# Redesigning an antibody against acylphosphatase

The target is acylphosphatase from Bacillota: MIRKHIRFYGWVQGVGFRWRARHAADLVGAVGWVRNESDGSVSMEIQGTEEEIDRVILMIEQGSYVRIESMDVRTVPTEPDEHGFRIR

The starting antibody Fv, numbered sequentially along each chain: VH: QVQLVQSGAEVKKPGASVKVSCKAFGYLAERSRIHWVRQAPGQGLEWVGWIIMRSGKTNYAQKFQGRVTMTRDTSISTAYMELSRLRSDDTAVYYCARKKWTGDGVDIWGQGTMVTVSS VL: DIQMTQSPSSVSASVGDRVTIACRASESIRRDLNWYQQRPGKAPQLLIYAADYLQSGVPSRFSGSGSGTDFTLTINSLQPEDFATYYCQQDLGMKFTFGGGTKLEIK

The two are predicted to dock like this:
């Protein structure tokens, strides 16, 4: 079980990114949150297995208009009592 | 299986250039950063730079700025590092290594390419 | 630039010993510290990421600890295959910096 803070750059706002992130996280059982940032990027914290987190990101990019050009990833402390995945 | 395969050893004269290739197998190369790391004989690891496979954006260590160019061809899942104006202290094994978009650290390394610079 | 200092530069130990290797960053890197093993004539391999997470396939005798500026790699009950050179590496921001390495030799 690992928690990652990820900042997504590219064509990531206004393209259904956050809704896709929530749907994917719910399907794999990952928890956390996603939000748009004022600079056009998207921030996400996601907690699950490495495989679950990888799968969520693959599912987000299945969106026709989503194009992730780069990510900044860092590992952060886990939140053991967090449930579900929220859009902020 | 997931692996990175590099081009063969090269012997160069001072002042020449070398271009090393790094081909990815078993995963989508666009979903990674490729780091280049070198190791002179008997020495430690030295970071050269990275390229984002999808965008082609690069970042070079200051020591190599102006002498290194990193490129990629996503259609053949291959990254390249070219080092120009070679000198004898560029003699090293040059590794490519993958950092997954979602990952920490570099988890898959190429076998290394020995570049020898001698007159 | 962030500098990484490893100590000791070499260590002699016997099979079954416990070994500790230290790594210090010149400024806080939070938990963005990775450890690599390099056996003679081979490419490095990732052992530990994010200070204390074991990479898949790494034996549990390896462990990492630390945050901020001070980090430790511990090898419990050394095995013959553990005699190698170990590197720490900071992964904060857009640039990598490696420590100078610690060579672990059989006594």
């Amino acid at each position: 079980m690992i928690r990652k803070h990820i900042r997504f750059y590219g064509w990531v706002q206004g393209v259904g990114f956050r809704w896709r992130a929530r749907h994917a996280a719910d399907l794999v059982g990952a928890v956390g949150w996603v939000r748009n940032e004022s600079d056009g990027s998207v921030s996400m914290e996601i907690q699950g297995t490495e495989e679950e987190i990888d799968r969520v990101i693959l599912m987000i990019e299945q969106g026709s208009y989503v194009r992730i050009e780069s990510m900044d990833v860092r590992t952060v402390p886990t939140e053991p009592d967090e449930h579900g995945f929220r859009i902020r | 299986q997931v692996q990175l395969v590099q081009s063969g050893a090269e012997v160069k004269k001072p002042g020449a250039s070398v271009k090393v290739s790094c081909k990815a197998f078993g995963y989508l190369a666009e979903r990674s950063r490729i780091h280049w790391v070198r190791q002179a004989p008997g020495q430690g690891l030295e970071w050269v730079g990275w390229i984002i496979m999808r965008s082609g954006k690069t970042n070079y260590a200051q020591k190599f700025q102006g002498r290194v160019t990193m490129t990629r061809d996503t259609s053949i899942s291959t990254a390249y590092m070219e080092l120009s104006r070679l000198r004898s202290d560029d003699t090293a094994v040059y590794y490519c290594a993958r950092k997954k978009w979602t990952g920490d650290g570099v988890d898959i390394w190429g076998q290394g390419t020995m570049v020898t610079v001698s007159s | 630039d962030i500098q990484m200092t490893q100590s000791p530069s070499s260590v002699s130990a016997s099979v079954g010993d416990r070994v500790t290797i230290a790594c210090r960053a010149s400024e806080s890197i939070r938990r963005d510290l990775n450890w690599y093993q390099q056996r003679p004539g081979k490419a490095p391999q990732l052992l530990i990421y994010a200070a204390d997470y074991l990479q898949s396939g790494v034996p549990s005798r390896f462990s990492g600890s630390g945050s901020g500026t001070d980090f430790t790699l511990t090898i419990n009950s050394l095995q013959p295959e553990d005699f190698a050179t170990y590197y720490c590496q900071q992964d904060l921001g857009m640039k990598f910096t490696f420590g100078g390495g610690t060579k672990l030799e059989i006594k």

All structures and binding outcomes here are a computer model's predictions, not measurements.

## Step 1: VH W101F/T102S/G103R

With three neighboring substitutions in CDR-H3, predicted binding is greatly reduced. In the starting design, VH W101 rests against target E61, I68 and M71. VH T102 hydrogen-bonds to target K4 and D54 and touches I57, while VH G103 only grazes K4. The variant cannot be placed reliably on the target, and no single substitution can be blamed. The starting design remains the current lead.

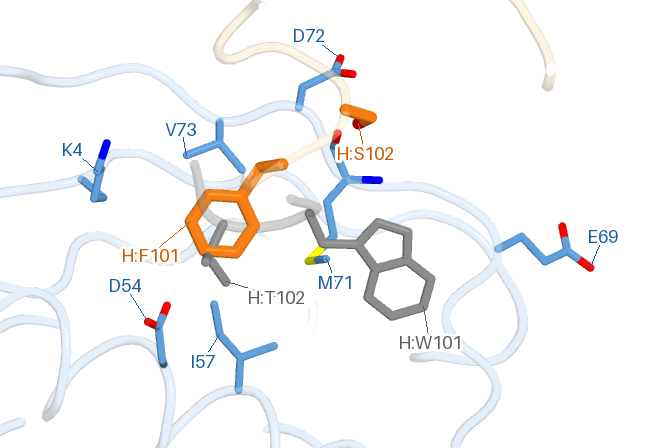
VH W101F/T102S near target K4, D54, I57 and M71, with old side chains in gray, new ones in orange and target residues in blue. These views use one predicted model apiece and draw its polar contacts as dashes; the discussion ignores those that don't recur across predictions.

## Step 2: VH D104Y and VL R30S/Y53F

This combination is computed to be unfavorable. It replaces VH D104, which hydrogen-bonds to target T75, and takes the hydroxyl off VL Y53, which lies against target I2 and T75. It also removes the positive charge of VL R30 from beside target R74. That might ease repulsion, but the variant's pose is too uncertain to tell.

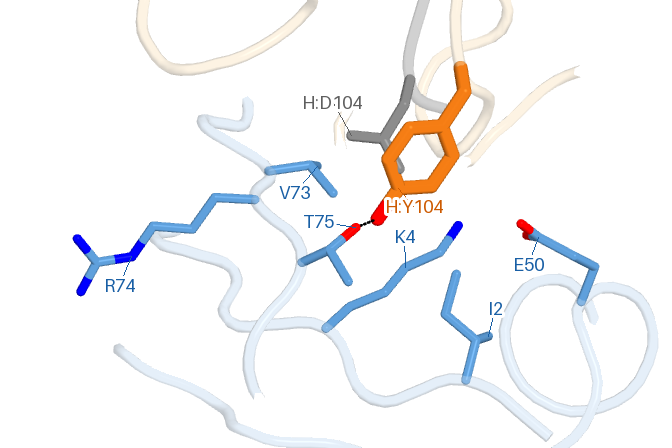
VH D104Y beside target V73, R74 and T75.

## Step 3: VH T102S/D104E and VL L92Y

Predicted binding is improved by these changes to CDR-H3 and CDR-L3. VH S102 keeps the hydrogen bonds to target K4 and D54, although the contact with I57 goes. VH E104, one carbon longer than aspartate, still bonds to target T75 and now also reaches its backbone and leans on R74.

VL L92 has no steady partner, whereas Y92 lies against target R74 and bonds to it through its own backbone. The unchanged VL D32 gains a salt bridge to the same arginine. Closer engagement of R74 plausibly explains the gain, and all three substitutions enter the current lead.

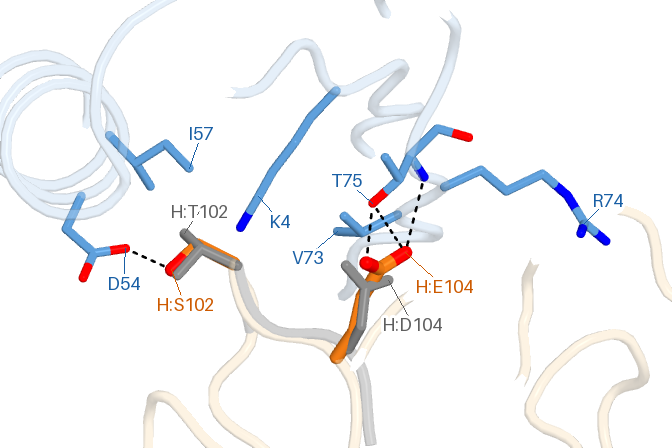
VH T102S/D104E with target K4, D54, R74 and T75.

## Step 4: VH G103R

Adding this CDR-H3 arginine alone gives what is expected to be a much weaker binder. The glycine only brushes target K4 and V73, and the variant has no dependable pose. In this version of the antibody, the loop may struggle to accommodate arginine, but there are no contacts to confirm that.

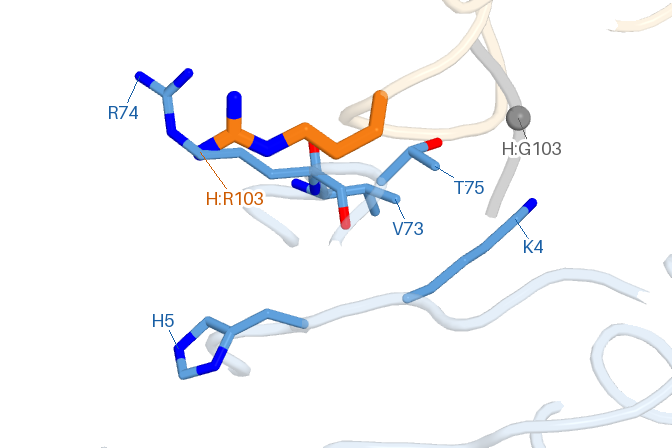
VH G103R overlaid on the earlier design's pose, near target K4, H5 and V73.

## Step 5: VH R54Y/S102T and VL Y49L

Together, these are computed to be strongly unfavorable. In the current lead, VH R54 of CDR-H2 forms a salt bridge with target E61, bonds to the backbone of I68 and lies against R67 despite their like charges. The framework residue VL Y49 hydrogen-bonds to target E50.

The variant's placement is unresolved. Since VH S102T merely restores the starting residue, losing the arginine's charge or the tyrosine's hydroxyl seems the likelier cause.

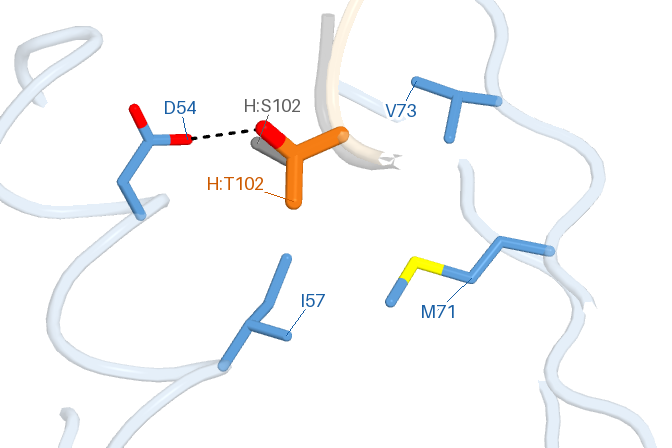
VH S102T among target D54, I57, M71 and V73.

## Step 6: VH R54Y/G103L and VL Y92F

Predicted binding is sharply reduced with this trio. Tyrosine cannot reproduce the salt bridge from VH R54 to target E61, leucine adds bulk to CDR-H3, and VL Y92 loses its hydroxyl near target R74. No trustworthy arrangement of the complex emerges, and the three effects cannot be separated.

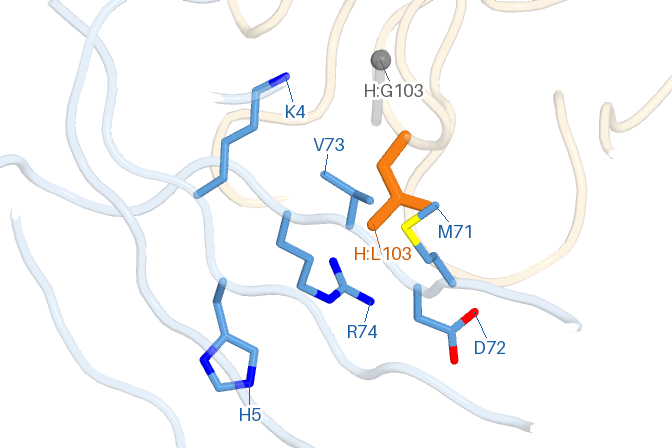
VH G103L overlaid on the earlier design's pose, near target K4, H5 and V73.

## Step 7: VH R54I

On its own, VH R54I is computed to be highly unfavorable. Isoleucine is short and nonpolar, so its side chain can neither pair with target E61 nor donate a hydrogen bond to the I68 backbone. Although there is no reliable pose to inspect, this single substitution suggests that the arginine's reach and polar contacts help anchor CDR-H2.

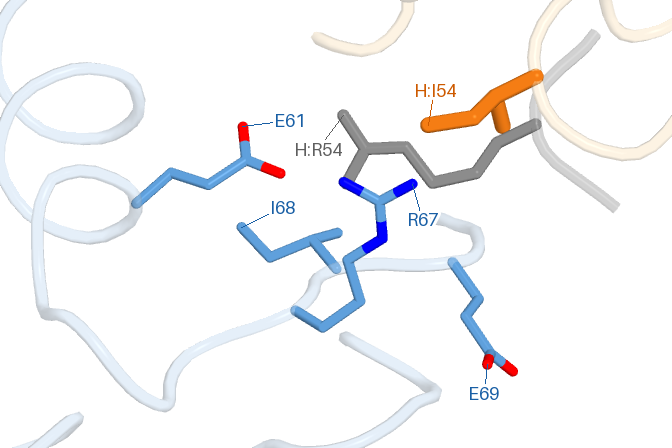
VH R54I with target E61, R67, I68 and E69.

## Step 8: VL Y53E

A glutamate at this CDR-L2 position is expected to make a weaker binder. The tyrosine ring sits against target I2, while glutamate only skims I2 and T75. Elsewhere, VH E104 gains contact with target V73, but VL Y92 stops packing against R74. A charged group is probably a poor replacement for a ring beside the hydrophobic I2, and the current lead keeps its tyrosine.

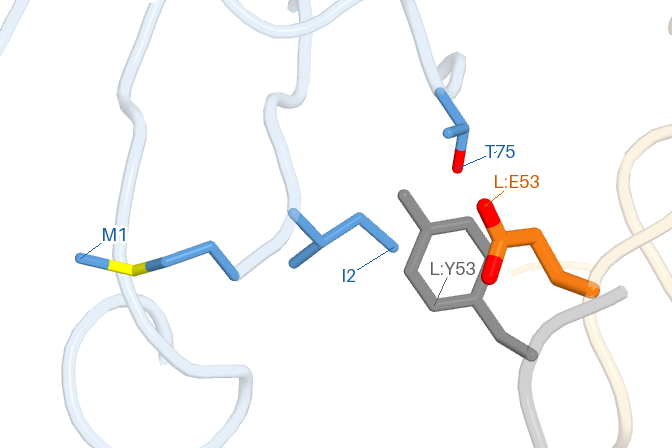
VL Y53E beside target M1, I2 and T75.

## Step 9: VH R33Y

This CDR-H1 substitution is computed to be favorable. The arginine makes only glancing contact with target M71 and D72, whereas tyrosine forms a hydrogen bond to the M71 backbone. The gain likely comes from exchanging a flexible, loosely engaged side chain for a rigid ring that holds a hydroxyl in position. VH Y33 joins the current lead.

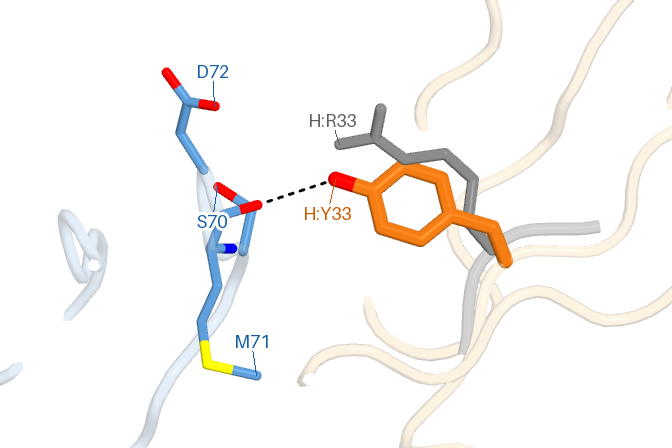
VH R33Y next to target S70, M71 and D72.

## Step 10: VH Y33L

With leucine at the same position, predicted binding is greatly reduced. The bond to the target M71 backbone disappears, and leucine finds no lasting contact of its own. Packing also lapses between VH W101 and target E69, and between VL Y49 and target E50. Hydrophobic bulk alone appears insufficient here, so the tyrosine stays.

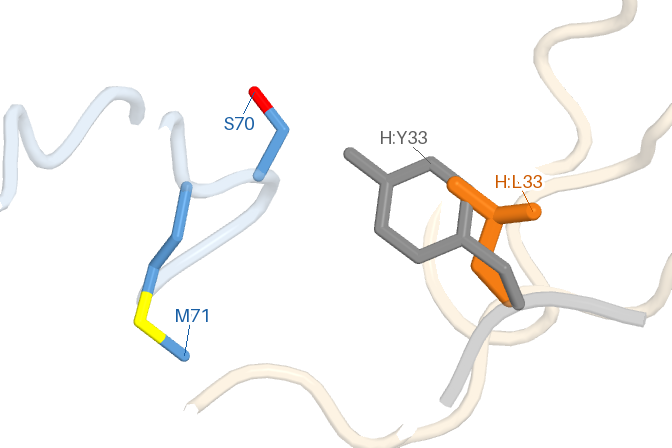
VH Y33L next to target S70 and M71.

## Step 11: VH W101F/E104N and VL D32S

This variant is expected to be a weaker binder, and it adopts a different pose. Where VH W101 contacts target I68, E69 and M71, the smaller phenylalanine meets I57, L58 and M71. VH N104 trades glutamate's contacts with target R74 and T75 for packing against V73 and a bond to its backbone.

VL S32 loses the salt bridge to target R74 and hardly reaches D72. Removing two acidic groups around R74 is a plausible cost, though the smaller ring may also contribute.

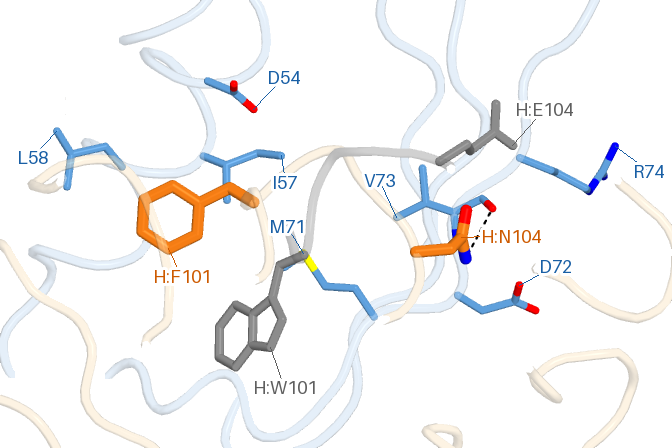
VH W101F/E104N with target I57, L58, M71, V73 and R74.

## Step 12: VH S55G

Predicted binding is essentially unchanged by this CDR-H2 substitution. Serine just grazes target E69, glycine has no steady contact, and VH W101 loses its own contact with E69. Neither interaction seems to contribute much. The current lead retains serine.

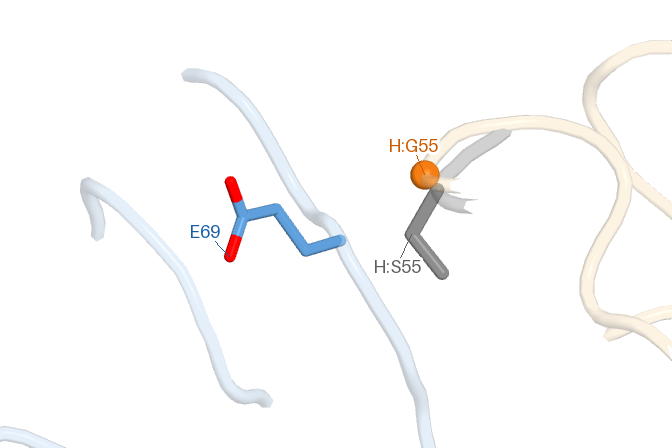
VH S55G near target E69.

## Step 13: VH I52L/R54D/W101L

These three VH substitutions are computed to be very unfavorable. VH I52 only brushes target E69 and S70, but the other two positions are closely engaged. Aspartate reverses the charge that pairs with target E61, and leucine removes the broad ring covering target I68, E69 and M71. Either could be costly, although the variant has no credible pose to show how.

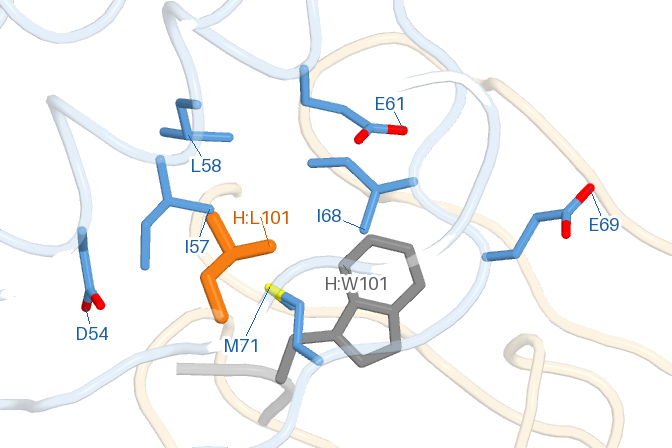
VH W101L among target I57, E61, I68, E69 and M71.

## Step 14: VH S55N/G103Y and VL D32S

This set leaves predicted binding about the same. VH N55 turns a marginal contact with target E69 into a hydrogen bond, and VH Y103 reaches target E50, which glycine does not. Meanwhile, VL S32 gives up the salt bridge to target R74. Gains and losses may cancel, and the set is not carried forward.

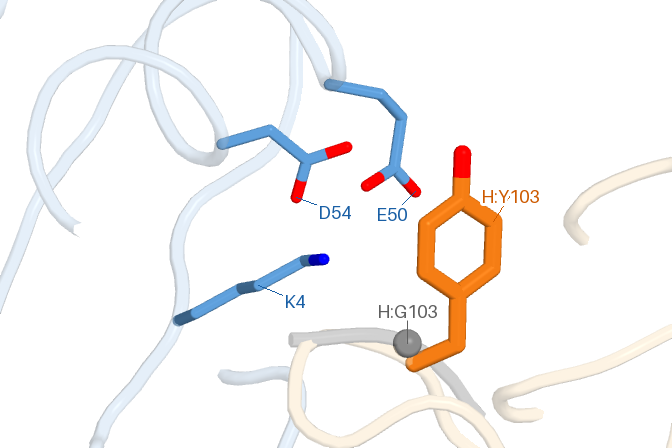
VH G103Y with target K4, E50 and D54.

## Step 15: VH A29V/G103R and VL R31Y

The resulting design is expected to be a stronger binder and becomes the current lead. In place of the barely engaged glycine, VH R103 forms salt bridges with target E50 and D54, despite the positive K4 nearby. In CDR-L1, VL Y31 settles against target P77, where arginine has no steady contact. VH position 29 makes no stable contact either way, and VH W101 loses touch with target E69.

The same VH G103R is strongly unfavorable in step 4. The two variants differ at VH 29, VH 33 and VL 31, so the arginine's effect appears to depend on its background. Which difference matters is not isolated.

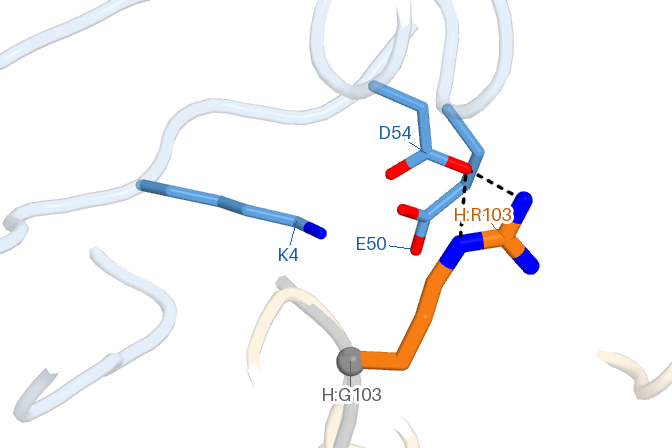
VH G103R with target K4, E50 and D54.

## Step 16: VH R103Y

Predicted binding is reduced when tyrosine replaces this arginine. The ring lies against target E50 and D54 and hydrogen-bonds to D54, and VH W101 regains contact with target E69. Both salt bridges from VH 103 are lost, however. This acidic patch seems to prefer a positive charge to a neutral side chain of similar size.

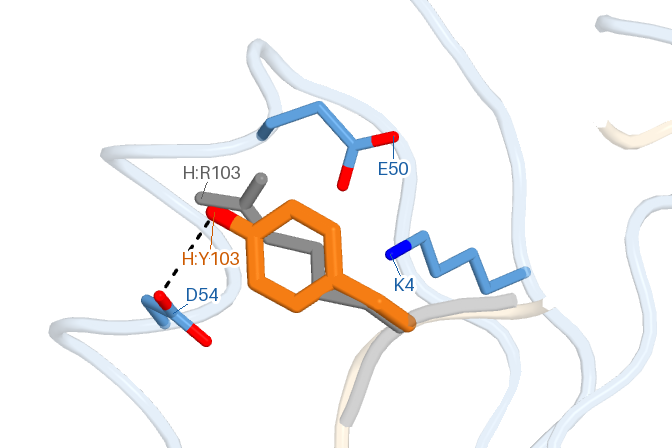
VH R103Y with target K4, E50 and D54.

## Step 17: VL Y31Q

Glutamine at this CDR-L1 position is computed to be strongly unfavorable. It removes the ring resting on target P77, and the complex no longer has a well-defined pose. Aromatic faces often pair well with proline, so this peripheral contact may be an important support for the current lead.

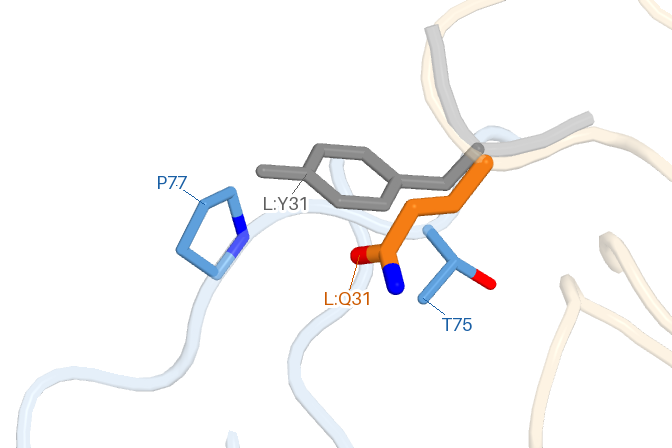
VL Y31Q overlaid on the earlier design's pose, near target T75 and P77.

## Step 18: VH S55N

With this CDR-H2 substitution alone, predicted binding is improved. Serine has no steady contact in the current lead, and asparagine only grazes target E69, without the hydrogen bond seen in step 14. The contacts do not explain the gain, but VH N55 is kept.

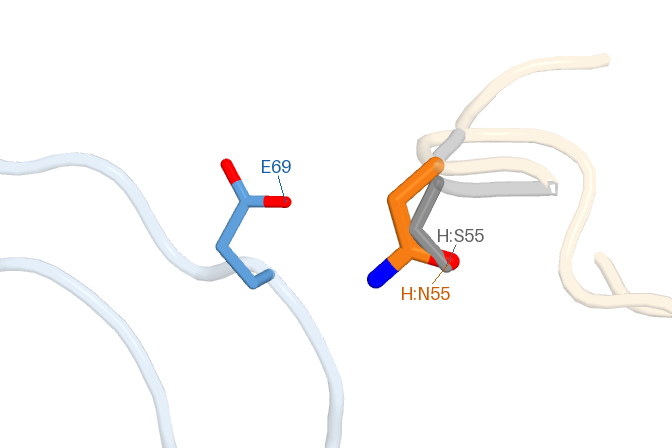
VH S55N near target E69.

## The resulting design

The design from step 18 is the best overall and is expected to be a much stronger binder than the start. It carries VH A29V/R33Y/S55N/T102S/G103R/D104E and VL R31Y/L92Y.

Its sequence is: VH: QVQLVQSGAEVKKPGASVKVSCKAFGYLVERSYIHWVRQAPGQGLEWVGWIIMRNGKTNYAQKFQGRVTMTRDTSISTAYMELSRLRSDDTAVYYCARKKWSREGVDIWGQGTMVTVSS VL: DIQMTQSPSSVSASVGDRVTIACRASESIRYDLNWYQQRPGKAPQLLIYAADYLQSGVPSRFSGSGSGTDFTLTINSLQPEDFATYYCQQDYGMKFTFGGGTKLEIK

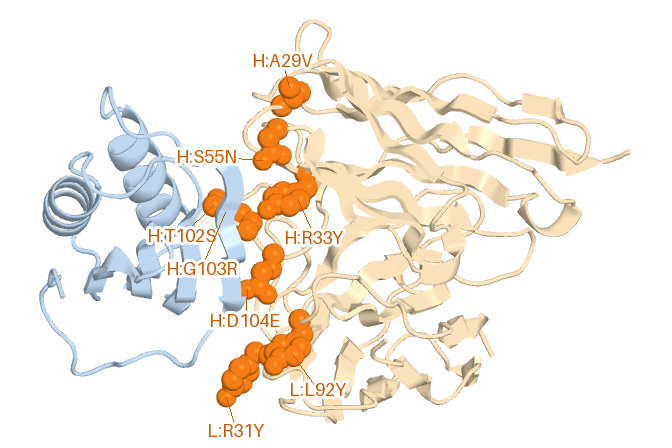
The whole final complex, with the target in pale blue, the antibody in pale orange and side chains that differ from the start as orange spheres.

## What this target wants from a binder

The predictions favor matching the target's charges with side chains that can reach them. Arginines at VH 31 and VH 54 pair with target E61, and in a suitable background one at VH 103 bridges E50 and D54. Around target R74 and T75, the favored arrangement is two acids, VH E104 and VL D32, together with VL Y92.

They also favor hydrogen bonds to the target's backbone, from VH R54 to I68, VH Y33 to M71 and VH E104 to T75. A small hydroxyl side chain at VH 102 suits target D54, and asparagine is preferred to serine at VH 55 for reasons that remain unclear.

Aromatic rings suit the nonpolar spots, with VH W101 on target I68 and M71, VL Y53 on I2 and VL Y31 on P77. The case for the tryptophan is less direct, because it is only replaced alongside other substitutions.

The clearest changes to avoid, by these predictions, are aliphatic replacements for VH R54 or Y33, swapping the rings of VL Y31 or Y53 for flexible polar side chains, and neutralizing VH R103 once its salt bridges are in place.